User: The target is a DUF4920 domain-containing protein from an Acidobacteriota bacterium.

Target sequence: MPTRLLLALALALSSLAAEESWTGLLTDAMCARQDQSVHPVSCMIGCAKGGFGLVLENGRFLKFDPAGNEKALAALKATSKEKQVEATVKGSLAGETIAVTALELK

Starting nanobody, numbered sequentially along the chain: QVQLQESGGGLVQAGGSLRLSCAASERLSRFVSMGWFRQAPGREREFLAQIDIKDGKTYYAESVKDRTTISRDNAKNTVYLEMNNLNADDTGIYFCAAFARSKKGLPGLKTYWGQGTQVTVSS

Reply: Every complex described here is a computed model, so the structures and binding outcomes are predictions, not measurements.

User: What happens with F to L at position 99 and G to S at position 108, both in the binder's CDR3?

Reply: The variant ranks lower than the starting design, which remains the reference. Originally F99 grazes the target's R33 and G108 grazes its L25. The variant cannot be placed reliably on the target, so neither mutation can be singled out.

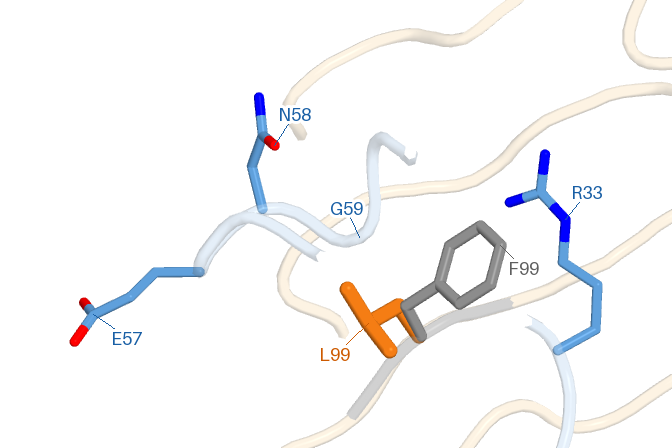
F to L at position 99 is overlaid on the earlier pose near target R33, E57, N58 and G59, with the old side chain gray, the new one orange and target residues blue. These views use one predicted model apiece and draw its polar contacts as dashes; the text follows the consensus of the predictions, so the two can differ.

User: What about L to K at position 106, in the same loop?

Reply: It ranks about level, and the reference stays. Neither side chain makes lasting contact with the target, which may be why swapping a hydrocarbon for a charge matters little here.

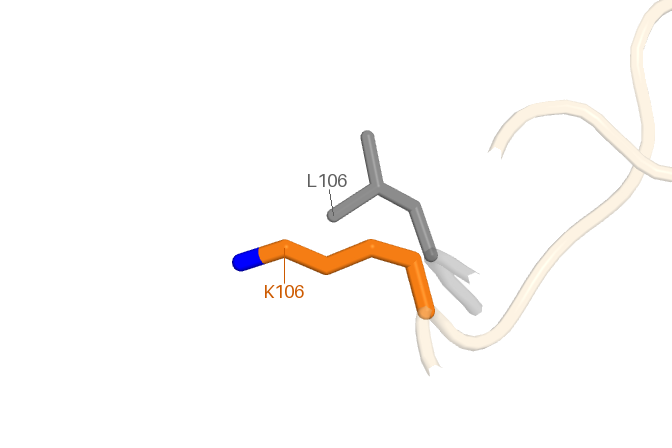
L to K at position 106 is shown with no target residue close enough to draw.

User: And P to L at position 107?

Reply: This ranks higher and becomes the reference. P107 rests against the target's L25 and forms a backbone hydrogen bond with Q84, whereas L107 simply leans on Q84. The binder's L109 leaves target N58, but its L106 now settles against G24, L25 and E57. Removing the rigid proline may let CDR3 bring that neighboring leucine onto the surface.

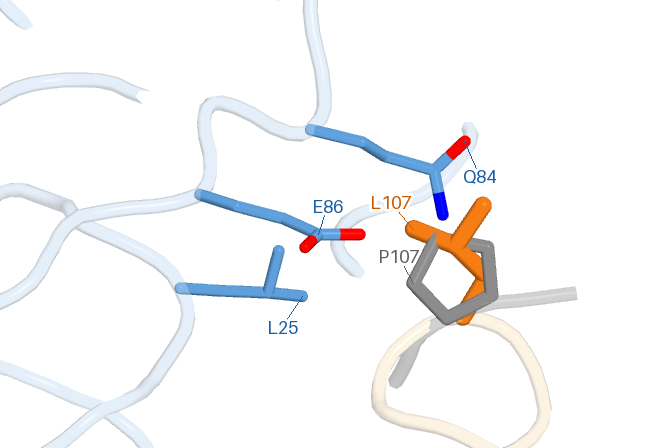
P to L at position 107 is shown with target L25, Q84 and E86.

User: What does L to R at position 109 do?

Reply: The variant ranks lower, so the mutation is dropped. L109 skims the target's V55, L56, E57 and G59, while arginine presses against E57 and G59 without forming a salt bridge. Other CDR3 contacts appear, but the binder's Q50 loses target R60 and its W113 loses R33. A larger side chain may shift the binder at the expense of contacts elsewhere.

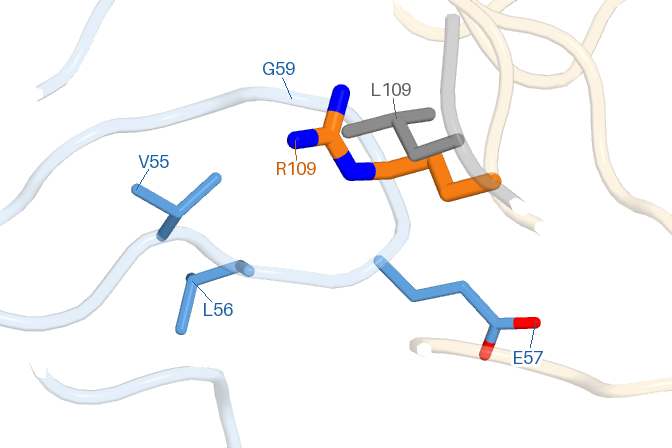
L to R at position 109 is shown with target V55, L56, E57 and G59.

User: How about D to S at position 52, in CDR2, with L to Q at position 107?

Reply: The pair ranks far lower than the reference. D52 hydrogen-bonds to the target's N58, and the shorter serine holds no lasting contact. Q107 keeps the leucine's contact with target Q84 and adds hydrogen bonds to Q84 and E86. Losing the N58 bond is a plausible cause, though the two mutations cannot be separated.

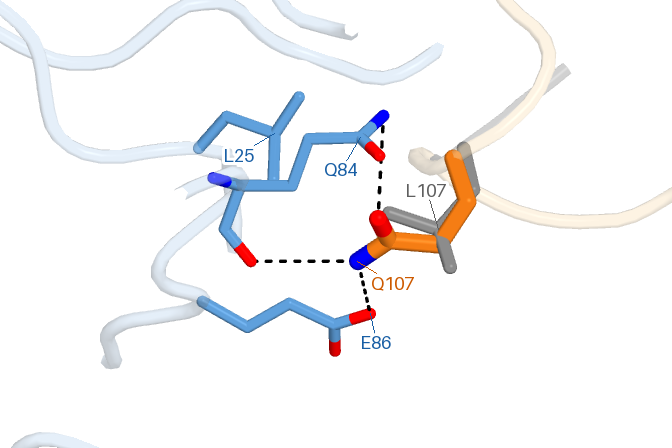
L to Q at position 107 is shown with target L25, Q84 and E86.

User: What about L to W at position 109?

Reply: It ranks lower and is set aside. Tryptophan lies against the target's V55, L56 and E57, which leucine only brushes, and the binder's T111 gains a hydrogen bond to the backbone of target R33. However, L106 loses target G24 and E86, and L107 loses Q84. As with arginine, extra bulk seems to displace other contacts.

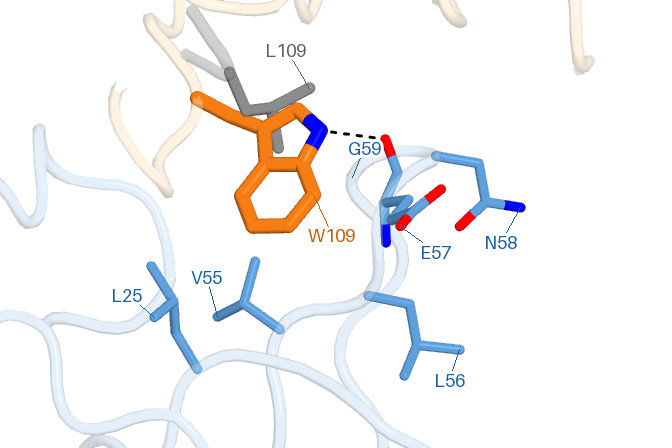
L to W at position 109 is shown with target L25 and V55 through G59.

User: And G to R at position 105 with L to Y at position 107?

Reply: Together they rank far lower, and neither is kept. G105 only grazes the target's E57, while R105 forms a salt bridge with D35. Y107 trades the leucine's Q84 contact for L25, E57 and E86, hydrogen-bonding to E86. The binder's L109 regains N58, but L106 comes off G24, L25 and E57, a loss that may outweigh the new polar bonds.

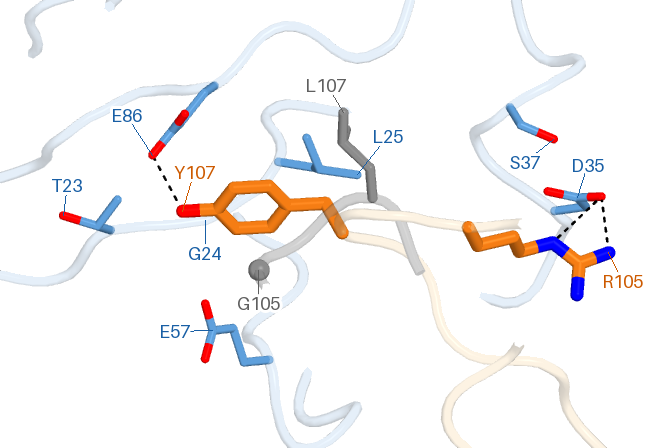
G to R at position 105 and L to Y at position 107 are shown with target residues including L25, D35, E57 and E86.

User: What happens with S to G at position 33, in CDR1?

Reply: The variant ranks higher and is the new reference. The serine's hydrogen bond to the backbone of target N58 gives way to a faint touch. In exchange, the binder's R101 hydrogen-bonds to the backbone of L56 and rests on E57, while L109 meets G59. Removing the side chain may give CDR3 room to settle against this stretch of the target.

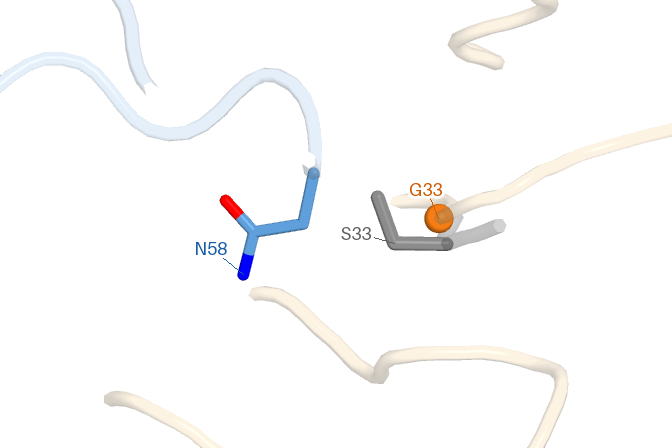
S to G at position 33 is shown with target N58.

User: What about G to R at position 105 by itself?

Reply: That ranks lower, leaving the reference as it is. Glycine lightly touches the target's E57, but arginine finds no stable partner this time. The binder's R101 loses its bond to L56, L106 leaves T23 and L107 leaves L25. The loop may need glycine's flexibility here.

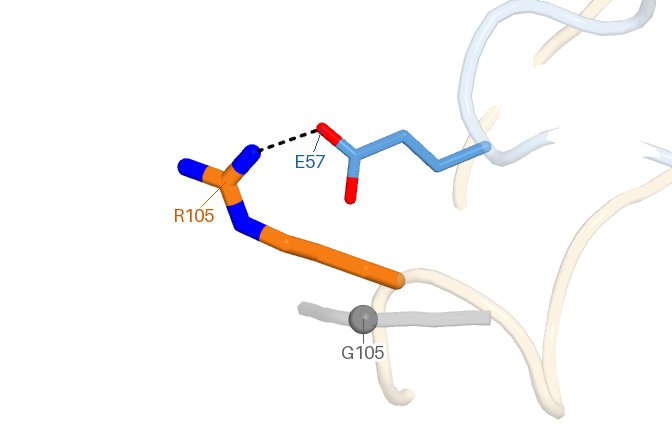
G to R at position 105 is shown with target E57.

User: And G to K at position 105 with L to D at position 106?

Reply: This combination ranks lower and is not carried forward. K105 gives up glycine's light touch on target E57 and gains nothing lasting. L106 lies across the target's T23, G24, L25, E57 and E86, whereas D106 merely brushes S37 and Q84. The binder's R101 also loses its hold on L56 and E57. Aspartate probably suits a patch with two glutamates poorly, though either mutation could contribute.

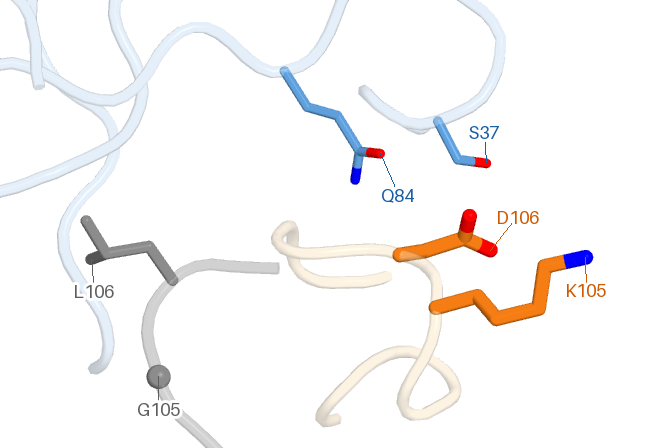
G to K at position 105 and L to D at position 106 are shown with target S37 and Q84, the old binder overlaid on the new pose.

User: How does L to T at position 106 fare?

Reply: It also ranks lower, so leucine stays. Threonine keeps none of the leucine's target contacts, and the binder's Q50, E62 and R101 lose contacts with R60, E96 and L56, respectively. A short side chain may be unable to reach the patch.

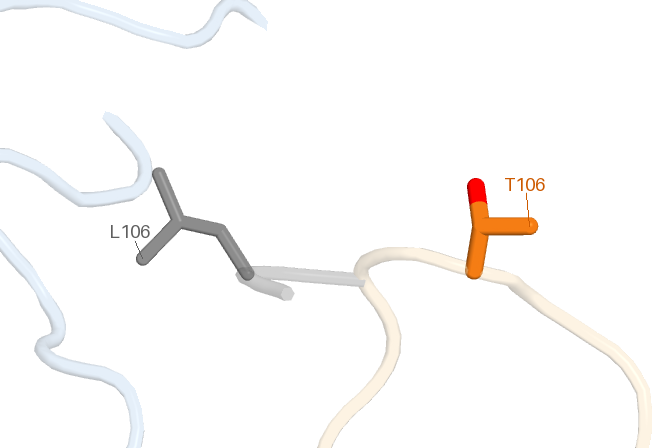
L to T at position 106 is shown with the old binder overlaid on the new pose and no target residue close enough to draw.

User: What about Q to D at position 50, in CDR2?

Reply: The variant ranks far lower and is discarded. Q50 hydrogen-bonds to the backbone of target N58 and rests against R60, while with aspartate no dependable pose emerges. Aspartate is shorter and lacks glutamine's hydrogen-bond donor, so it probably cannot preserve that bond.

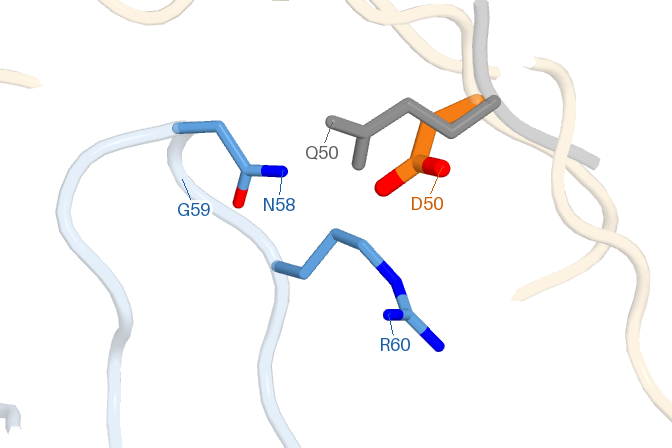
Q to D at position 50 is shown with target N58, G59 and R60.

User: And Y to E at position 59, also in CDR2?

Reply: This ranks far lower than the reference too. The binder's Y59 lies against the target's R60, and with glutamate the complex cannot be modeled with confidence. An aromatic face can support arginine's flat, charged end, and an opposite charge appears to be no substitute.

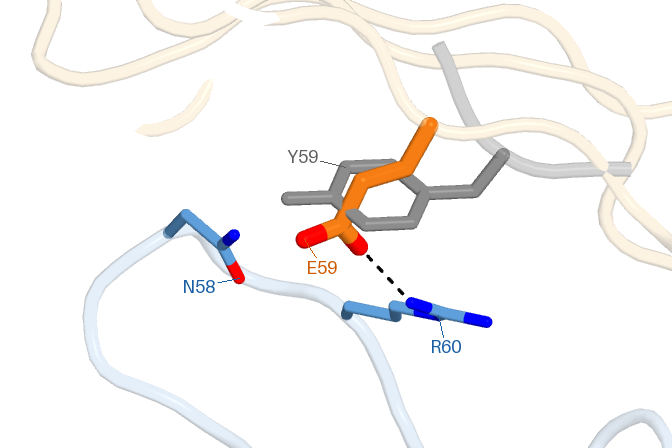
Y to E at position 59 is shown with target N58 and R60.

User: What about Y to W at position 59?

Reply: Tryptophan ranks lower, so tyrosine stays. The larger ring still meets target R60, but the binder's D52 loses N58 and R101 loses its bond to L56. The added bulk may disturb the fit around N58.

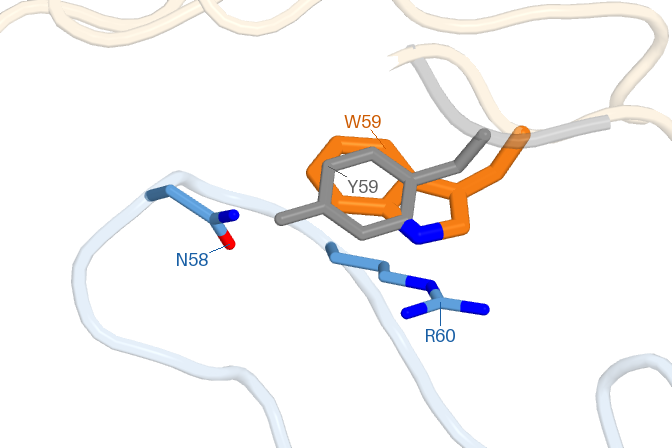
Y to W at position 59 is shown with target N58 and R60.

User: What happens with L to K at position 106 and G to L at position 108?

Reply: The pair ranks higher, and both mutations enter the reference. K106 exchanges the leucine's broad contact for a salt bridge with target E86. L108 nestles against Q36, S37 and Q84, where glycine has no lasting contact. The binder's R101 lets go of L56 and E57, but F99 meets R33, L107 meets G24, and K104 forms a salt bridge with D35. CDR3 seems to find a new seating. The lysine alone makes no clear difference in the starting design, but that loop differs, so the credit cannot be divided.

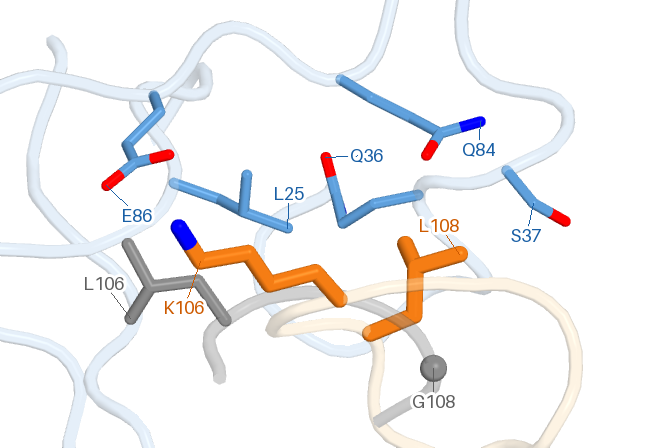
L to K at position 106 and G to L at position 108 are shown with target L25, Q36, S37, Q84 and E86, the old binder overlaid on the new pose.

User: And K to G at position 104?

Reply: The ranking is essentially unchanged, and lysine is retained. The salt bridge with target D35 disappears, and glycine just grazes Q84. That bridge apparently adds little to predicted binding, perhaps because water competes for the charges.

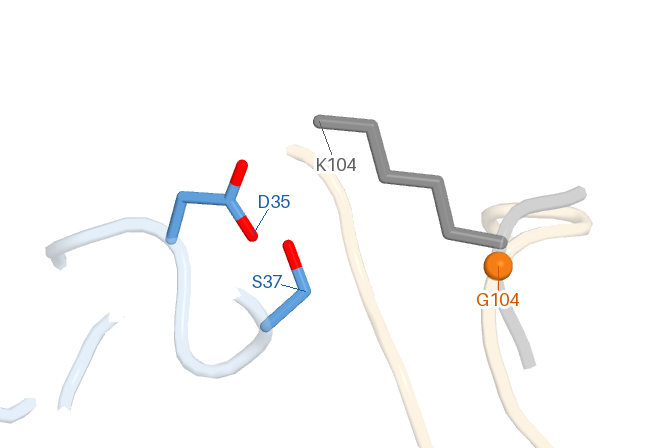
K to G at position 104 is shown with target D35 and S37.

User: What does Q to W at position 50 do?

Reply: It ranks far lower and is dropped. Glutamine bonds to the backbone of target N58, while the tryptophan variant has no reliable placement. Taken with the aspartate result, this suggests that the site needs both glutamine's size and its amide.

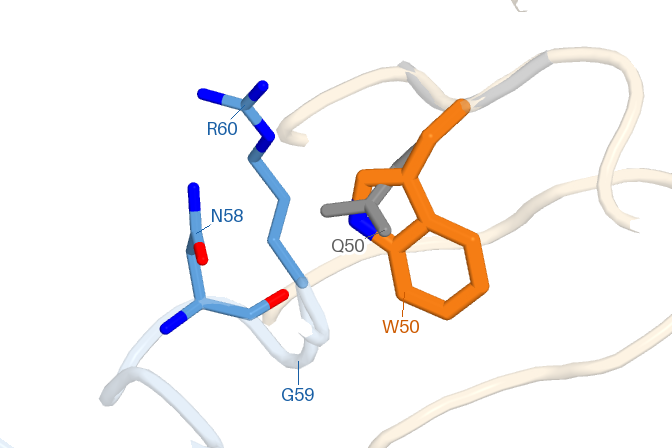
Q to W at position 50 is overlaid on the earlier pose near target N58, G59 and R60.

User: How about Y to F at position 59?

Reply: The two rank about equally, and the reference keeps tyrosine. Phenylalanine rests against target R60 as tyrosine does, suggesting that the ring matters and the hydroxyl is dispensable.

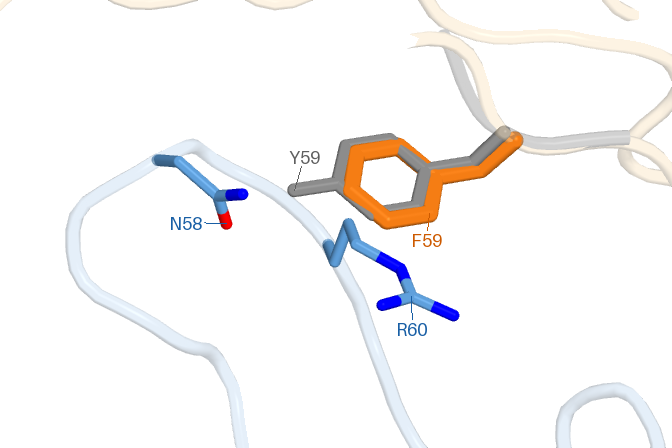
Y to F at position 59 is shown with target N58 and R60.

User: And F to Y at position 99 with L to V at position 107?

Reply: This variant ranks far lower, so the reference stands. F99 sits against the target's R33 and G59; tyrosine keeps G59 and hydrogen-bonds to R33 instead. V107 retains the leucine's contacts with L25 and E86 but swaps G24 for E57. The salt bridges from K104 to target D35 and from K106 to E86 both vanish. The loop may shift, but neither mutation is isolated as the cause.

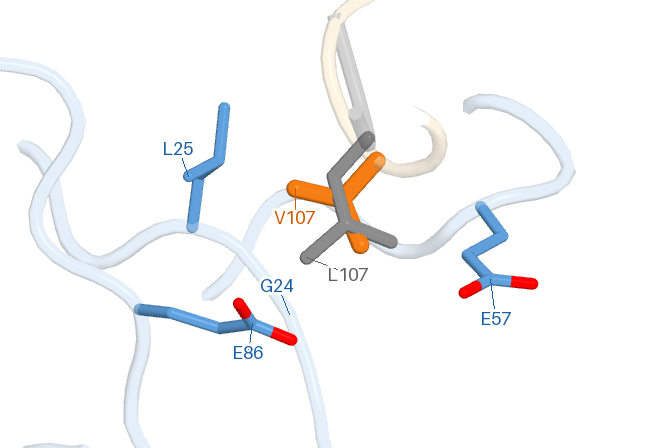
L to V at position 107 is shown with target G24, L25, E57 and E86.

User: Which design is best overall?

Reply: The best carries S to G at position 33, L to K at position 106, P to L at position 107 and G to L at position 108. It ranks far higher than the start, and its interface is predicted with confidence.

Final sequence: QVQLQESGGGLVQAGGSLRLSCAASERLSRFVGMGWFRQAPGREREFLAQIDIKDGKTYYAESVKDRTTISRDNAKNTVYLEMNNLNADDTGIYFCAAFARSKKGKLLLKTYWGQGTQVTVSS

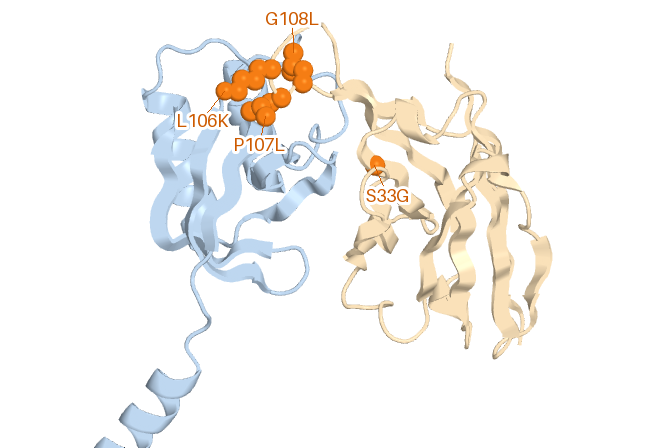
The whole final complex is shown with the target pale blue, the binder pale orange and side chains that differ from the start as orange spheres.

User: What does this target want from a binder?

Reply: The predictions favor a close fit around the target's N58 and R60. Binder Q50 and D52 hydrogen-bond to N58, V32 rests beside it, and a tyrosine or phenylalanine at position 59 supports R60. Binder F37, F99 and W113 lie against target R33, and F47 meets E96.

In CDR3, they favor leucine at 107 against target G24, L25 and E86, and the pairing of lysine at 106, bridging to E86, with leucine at 108 against Q36, S37 and Q84. Glycine is preferred at binder positions 33 and 105, while the charge at 104 seems optional.

They disfavor acidic or oversized replacements at 50 and 59, long basic side chains at 105, short polar ones at 106 and extra bulk at 109. A new hydrogen bond or salt bridge does not by itself improve predicted binding, particularly when neighboring residues lose their hold on the target.